# Nanobody substitutions against a RelE/ParE family toxin

The target was a type II toxin-antitoxin system RelE/ParE family toxin from Burkholderiales.

Target sequence: MQIRFRPQARQEVLDAADWYRQRMPGLDREFLLAVDAAVKAAAARPLTFPVIEESMRRVLVKRFPYSIVFDVLGQDLIVLAVFHRRRQPISWRLRK

Starting nanobody, numbered sequentially along the chain: QVQLQESGGGLVQAGGSLRLSCTASGRTFSKYTMGWFRQAPGKDREFVAAIFPVTGITDNAGSVKGRFTISRDNAKNTVYLQMNSLKPEDTAVYYCAAIELDSPPDRSDFDYWGQGTQVTVSS

The two are predicted to dock like this:
Amino acid sequence: MQIRFRPQARQEVLDAADWYRQRMPGLDREFLLAVDAAVKAAAARPLTFPVIEESMRRVLVKRFPYSIVFDVLGQDLIVLAVFHRRRQPISWRLRK
Amino acid sequence: QVQLQESGGGLVQAGGSLRLSCTASGRTFSKYTMGWFRQAPGKDREFVAAIFPVTGITDNAGSVKGRFTISRDNAKNTVYLQMNSLKPEDTAVYYCAAIELDSPPDRSDFDYWGQGTQVTVSS
């Protein structure tokens, strides 16, 4: 399964990593490792993750208060949003 | 386990460019988070860049952001560091490093290290 990021989701990851780096160098790398592991889990068994809206599903980032919203389109796992649980985007549906 | 071999180091004038390569031997190169570190004489080893295997996202130290780009070619079991706008301060031994995705996150970051390649930037 191929991993694809929508531009907004990719930017959300990069922004979060920058924030963690500024607070503590190295924490950005731990965050990005956790994101990588979450996406791997979603790509391996996507249908085991709860649907949150239409066909879109959510996987949690371990140890960090972030959620990843994704959809499956053919052989692609599409990452639509990566956000802090208290700062959910208005609509990831527009990113489909 | 994985064994790493760097190449592409050398002498370059300030403002110049250099591309480092790191070839991995062993199984499942695509499972490793790959990174570059550097150590100048008398200084601690410092993080330069990393590339994450599932997302393909990259992370750079602030001192090299915008100048250095890490990339990987899984078909060739190779990770690259493209270094542009080089400065004398970039003079160091550059090390390729790897950590498997499933490694415990609470330990030191990278388990496998290359022997290093010297980069010298003259003014």

All structures and effects on binding described here came from computation, not experiment.

## 1. Mutant D102R

With D102R in CDR3, predicted affinity was higher. D102 had formed a salt bridge with target K40, whereas the arginine only grazed target A37. These contacts did not explain the gain, but they suggested that the salt bridge was dispensable. This mutant became the template.

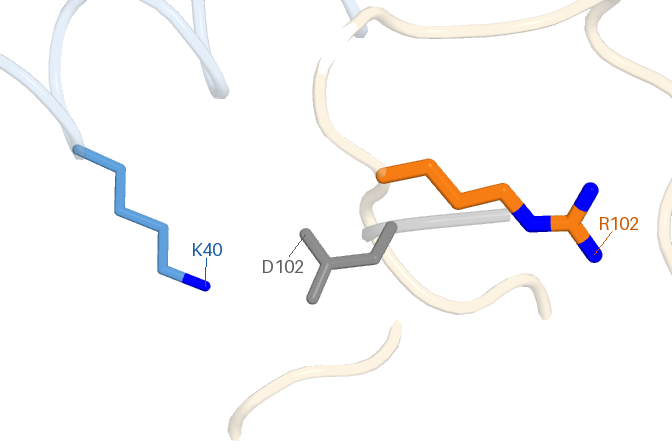
D102R near target K40, with the old side chain in gray, the new one in orange and target residues in blue. Dashes in these pictures mark polar contacts in a single prediction; some don't hold up in repeat predictions, and the text doesn't count them.

## 2. Mutant P53Y/T55Y/G56Y/S103Q

P53Y, T55Y and G56Y in CDR2, combined with S103Q in CDR3, ranked far worse, and no reliable binding pose emerged. In the template, T55 had rested against target F5 and V39 and hydrogen-bonded to target D36 through both backbone and side chain. P53 and G56 had brushed that same aspartate, while S103 had no steady partner. Three tyrosines may have overcrowded this closely fitted turn, although no single substitution could be blamed.

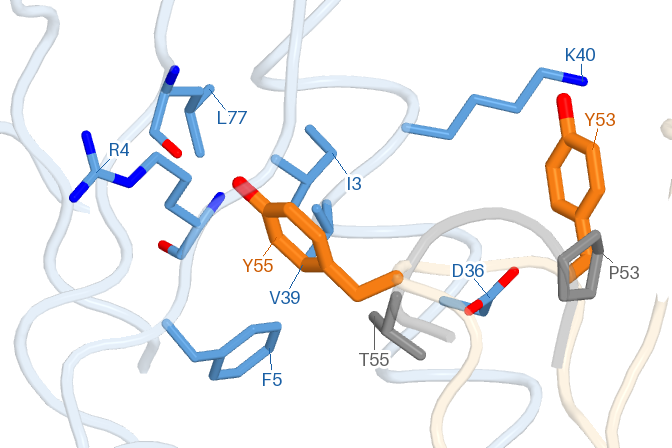
T55Y and P53Y laid onto the template's pose, near target I3, F5, D36, V39 and K40.

## 3. Mutant P53G/I57F/D59S/R102Y

Predicted affinity was much lower for P53G, I57F and D59S in CDR2 together with R102Y in CDR3. G53 gained a backbone hydrogen bond to target D36, and Y102 lay against target K40. F57 kept the isoleucine's contacts with target V13 and L32 and also reached F5, R10 and L14. S59 hydrogen-bonded to target D28 but gave up the aspartate's salt bridge with target R21 and its contact with L32. That loss, or a loop loosened by glycine, may have outweighed the added contacts.

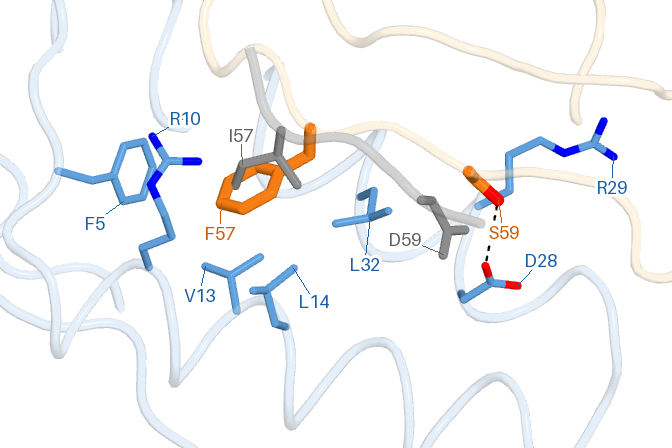
I57F and D59S with target F5, R10, V13, L14, D28, R29 and L32.

## 4. Mutant D106T

D106T in CDR3 left the ranking essentially unchanged. The aspartate had made no lasting contact, and the threonine formed a backbone hydrogen bond with target R63. This bond to a target loop brought no evident benefit, and the template was kept.

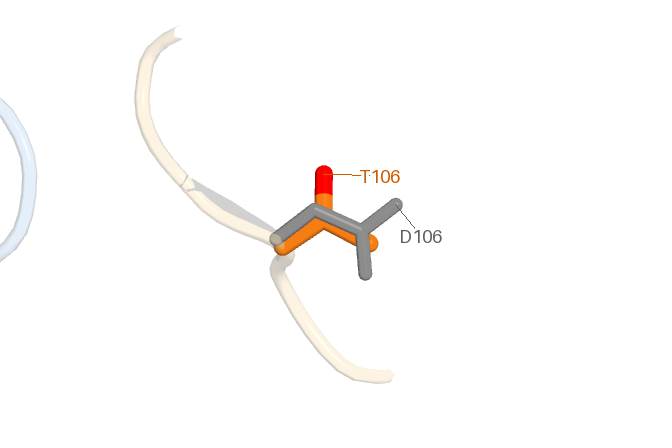
D106T, with no target residue close enough to be drawn.

## 5. Mutant V54I/S103T/P104E/S108R

V54I in CDR2, with S103T, P104E and S108R in CDR3, was computed to be neutral. I54 reproduced the valine's backbone hydrogen bond to target D36 and its packing with D36, V39 and K40. T103 skimmed target A37 and K62, and E104 turned a marginal contact with K62 into a salt bridge. However, R108 lost the serine's contact with target E30, and binder R107 approached the like-charged target R63. These effects may have cancelled, or each may have been small.

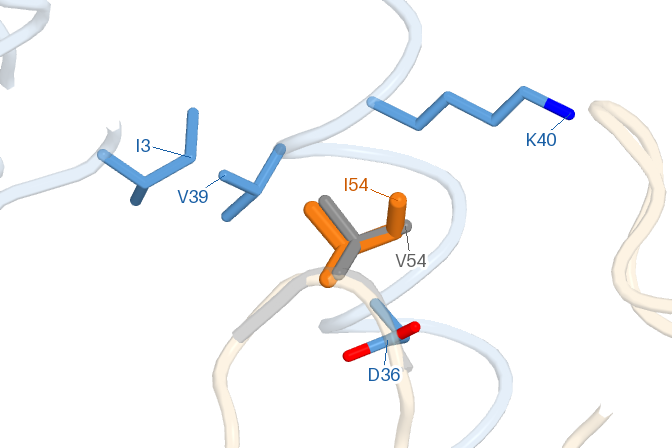
V54I beside target I3, D36, V39 and K40.

## 6. Mutant V54N

The CDR2 substitution V54N was computed to be strongly unfavorable. Asparagine kept the backbone hydrogen bond to target D36 and added a side-chain one, but no longer touched target V39. Binder T33, D59 and L101 also lost packing with target L33, L32 and A37, respectively, despite new contacts from binder T55 to target V35 and binder D59 to target R29. The extra hydrogen bond probably did not repay the cost of placing a polar amide where valine had been.

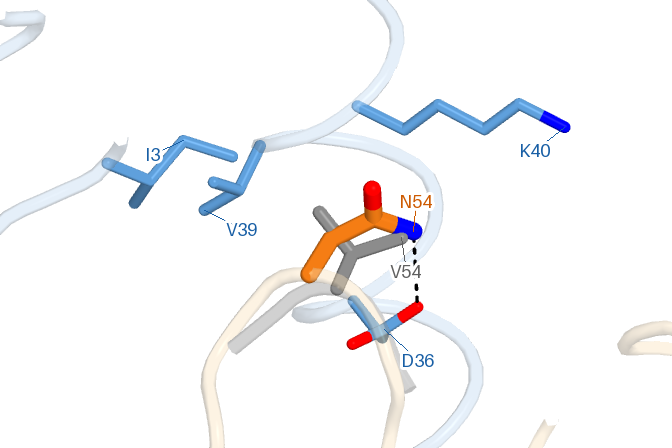
V54N beside target I3, D36, V39 and K40.

## 7. Mutant V54F

V54F, at the same CDR2 position, ranked level with the template. Phenylalanine retained the backbone hydrogen bond to target D36 and the packing with D36 and K40, while binder P53 settled closer to D36. Like asparagine, it lost contact with target V39, so that loss alone was unlikely to explain the V54N result. Nonpolar character appeared to matter more than exact shape.

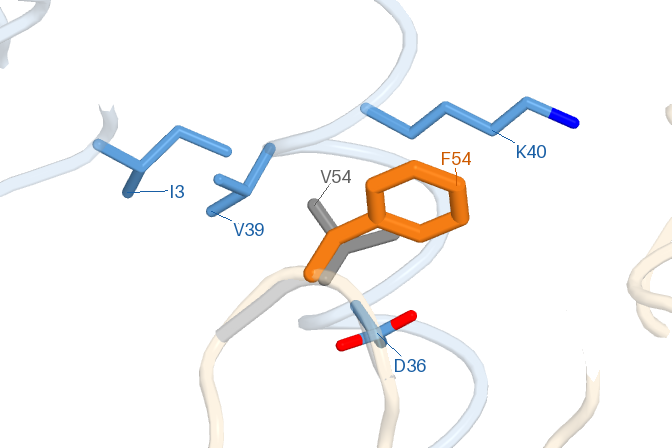
V54F beside target I3, D36, V39 and K40.

## 8. Mutant K31D

Predicted affinity was about the same after K31D in CDR1. Neither lysine nor aspartate engaged the target steadily, which probably explained why reversing the charge was tolerated.

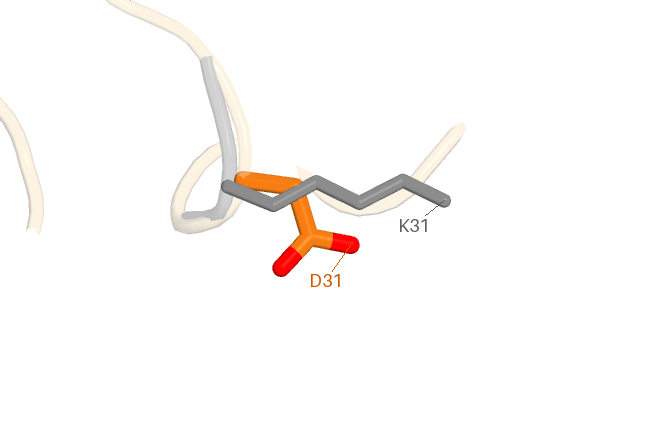
K31D, with no target residue near enough to be shown.

## 9. Mutant L101V/D106T/S108G/D109R

The CDR3 combination L101V, D106T, S108G and D109R ranked better. Leucine had lain against target D36, A37 and K40, whereas the shorter valine kept only K40 and gained a backbone hydrogen bond to it. T106 brushed target L33, and G108 exchanged the serine's packing with target E30 for light contact with R29, E30 and L33. Position 109 had no stable partner before or after, and binder R107 moved near target R63.

Smaller side chains may have let the loop settle better against the target's helical surface. D106T alone had been neutral, but the gain could not be assigned to any one substitution. All four were carried into the new template, alongside D102R.

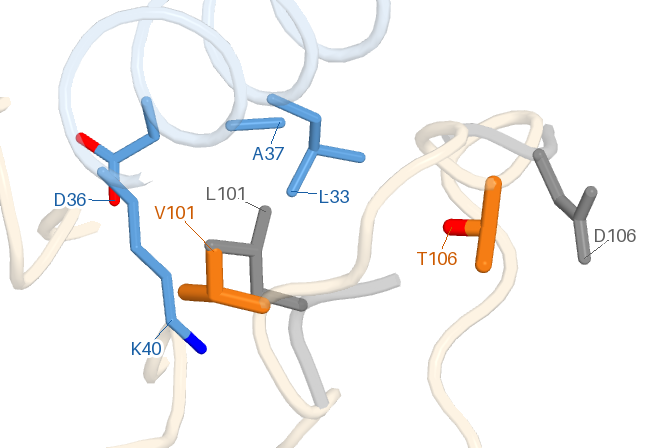
L101V and D106T with target L33, D36, A37 and K40.

## 10. Mutant I57V/D59F/V101A/P105G

I57V and D59F in CDR2, plus V101A and P105G in CDR3, ranked much worse and could not be placed on the target with confidence. All four positions had made contacts: I57 with target V13 and L32, D59 with target R21 and L32, V101 with target K40, and P105 with target A34 and K62. Trimming three nonpolar side chains while removing the charge needed for the R21 salt bridge plausibly weakened both loops' hold at once.

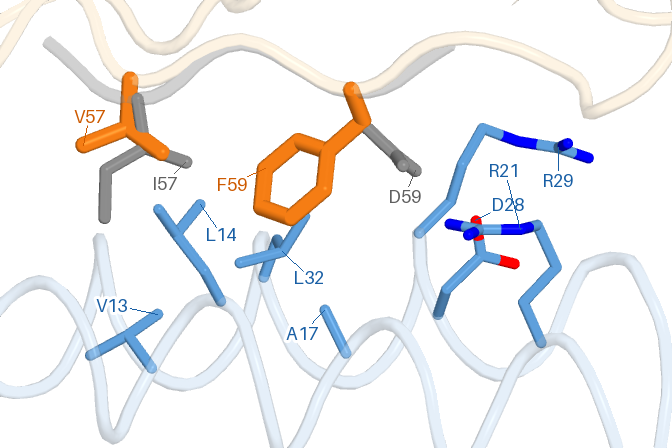
D59F and I57V laid onto the template's pose, near target V13, L14, R21, D28, R29 and L32.

## 11. Mutant F110K

F110K in CDR3 was computed to be unfavorable. The phenylalanine had only grazed target R29, and lysine found no steady partner. Binder P105 lost its packing with target A34 and K62, although other contacts appeared, including a salt bridge from binder R109 to target E30. F110 may have supported the shape of CDR3, but the contacts alone did not establish a cause.

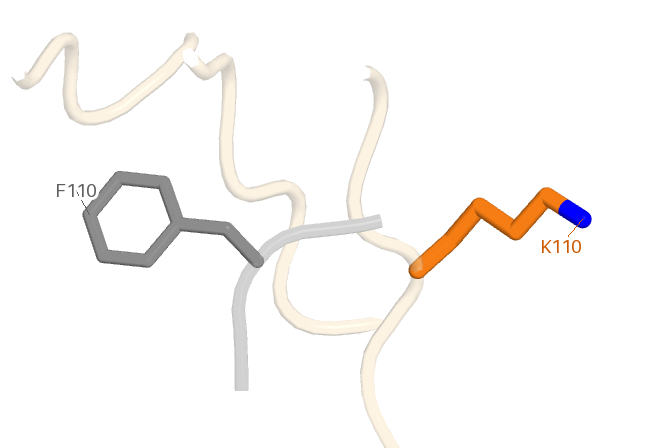
F110K with the old binder laid onto the new pose and no target residue close enough to be drawn.

## 12. Mutant T33R

T33R in CDR1 made predicted affinity far lower. Threonine had sat against target L33, whereas arginine made only glancing contact with target R29, and the pose shifted. Framework F47 lost its contact with target R29. Binder D59 left target R21 and L32 and paired with R29 instead. A long, charged side chain probably could not fit where the compact threonine met the leucine.

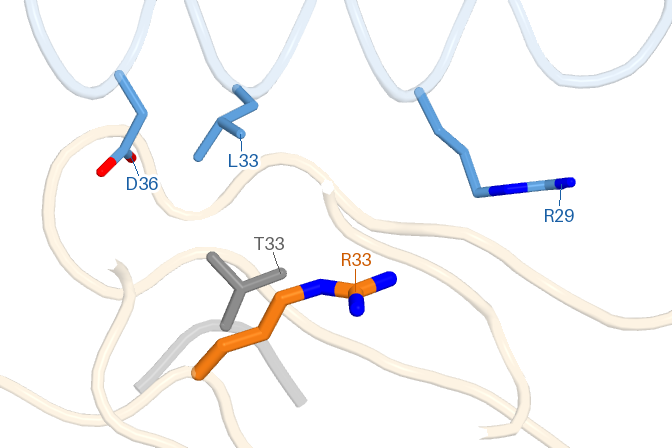
T33R with target R29, L33 and D36.

## 13. Mutant V54E

V54E in CDR2 ranked far below the template. The backbone hydrogen bond to target D36 survived, as did packing with D36 and K40, but contact with target V39 was lost and the new carboxylate lay close to that of D36. Repulsion probably added to the cost of a polar group here, consistent with the preference for nonpolar residues seen earlier.

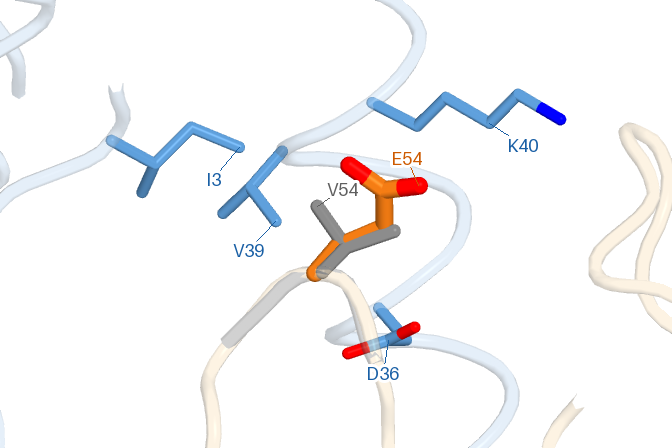
V54E beside target I3, D36, V39 and K40.

## 14. Mutant F52S/I57T/R107I/G108I

Combining F52S and I57T in CDR2 with R107I and G108I in CDR3 was computed to be highly unfavorable, and the model found no dependable pose. F52 had covered target L32 and L33, and I57 had covered target V13 and L32, so small polar replacements probably left this hydrophobic patch poorly matched. R107I removed a positive charge near target R63, but G108I added bulk beside target R29, E30 and L33. Their separate effects were unresolved.

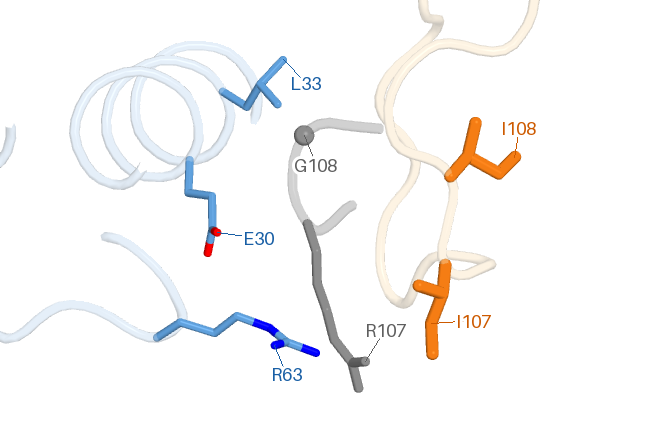
R107I and G108I laid onto the template's pose, near target E30, L33 and R63.

## 15. Mutant I57L

With I57L in CDR2, predicted affinity hardly moved. Leucine kept the contact with target V13 and traded target L32 for R10, while binder F52 gained contact with target D36. The site appeared to accept either aliphatic isomer, and the template retained I57.

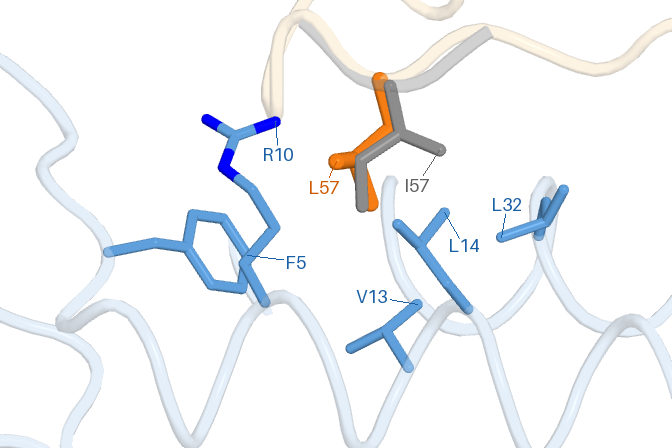
I57L with target F5, R10, V13, L14 and L32.

## 16. Mutant F52L/R102Y/P105A/T106I

F52L in CDR2, accompanied by R102Y, P105A and T106I in CDR3, ranked far worse and yielded no trustworthy model of the complex. The substitutions removed the aromatic ring over target L32 and L33 and the proline against target A34 and K62, while enlarging two residues that had only skimmed target A37 and L33. Both mutants lacking F52 had lost a clear pose, which suggested a role for the ring, but neither isolated it.

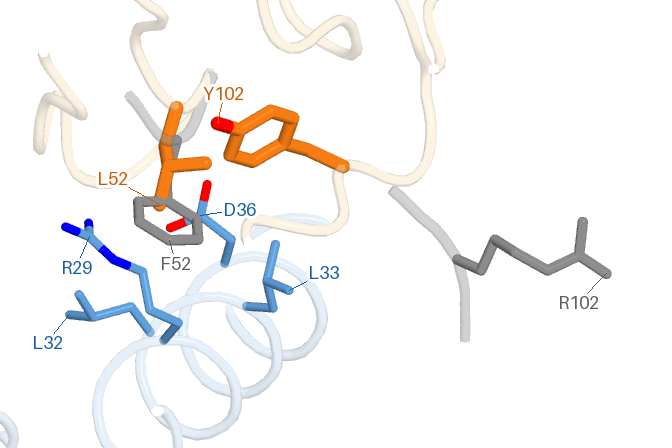
F52L and R102Y with target R29, L32, L33 and D36.

## 17. Mutant R102G

R102G in CDR3 was computed to make no appreciable difference. Glycine, like arginine, made only slight contact with target A37. Elsewhere, binder T55 and I57 gained contacts with target R10 and L14, respectively, while T55 and P105 lost some packing. Because the arginine side chain was dispensable here, the earlier gain from D102R may have come from removing the aspartate.

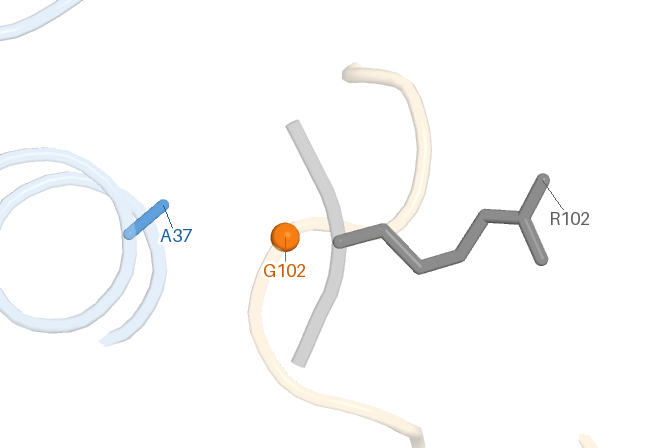
R102G near target A37.

## 18. Mutant P53Y

Predicted affinity was lower with P53Y alone in CDR2. Both proline and tyrosine were only marginally in contact with target D36, so the contacts did not explain the drop. Proline may have helped to shape the turn that presented V54 and T55 to the target.

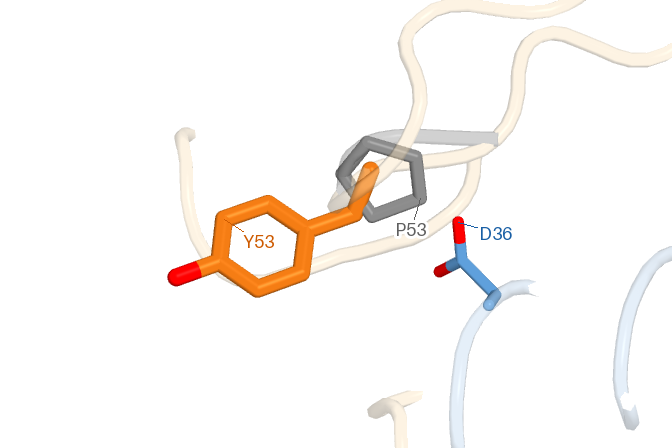
P53Y near target D36.

## Final design and target preferences

The best design was mutant 9, which carried L101V, D102R, D106T, S108G and D109R, all in CDR3. It ranked better than the starting nanobody, and its interface was predicted with confidence.

Final sequence: QVQLQESGGGLVQAGGSLRLSCTASGRTFSKYTMGWFRQAPGKDREFVAAIFPVTGITDNAGSVKGRFTISRDNAKNTVYLQMNSLKPEDTAVYYCAAIEVRSPPTRGRFDYWGQGTQVTVSS

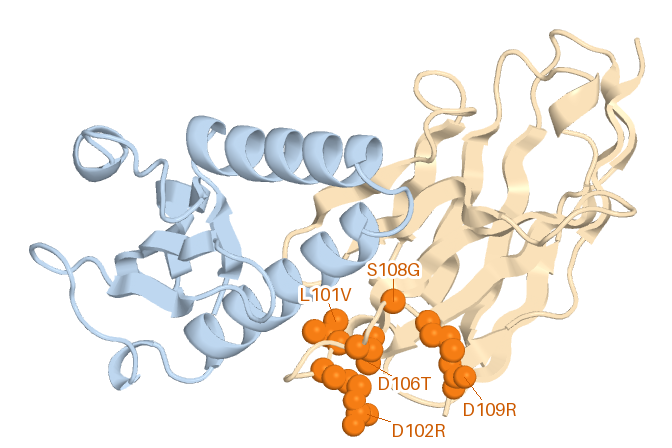
The final complex, with the target in pale blue, the binder in pale orange and side chains that differ from the start as orange spheres.

The predictions favored keeping CDR2 as the core of the interface. Position 54 needed a nonpolar side chain beside target D36, V39 and K40, with valine, isoleucine and phenylalanine all accepted. T55 hydrogen-bonded to target D36, and P53 was preferred to tyrosine. F52 and isoleucine or leucine at position 57 covered the hydrophobic surface of target V13, L32 and L33, while D59 paired with target R21. Evidence for F52, T55 and D59 came only from contacts and combined substitutions.

Outside CDR2, the predictions favored compact T33 against target L33 and retention of F110. In CDR3, V101 met target K40 and P105 met target A34 and K62, while position 102 needed no salt bridge. They disfavored asparagine or glutamate at 54, arginine at 33, lysine at 110, and combinations that crowded the CDR2 turn or stripped its hydrophobic side chains. An added hydrogen bond or salt bridge was not in itself a reliable sign of higher predicted affinity.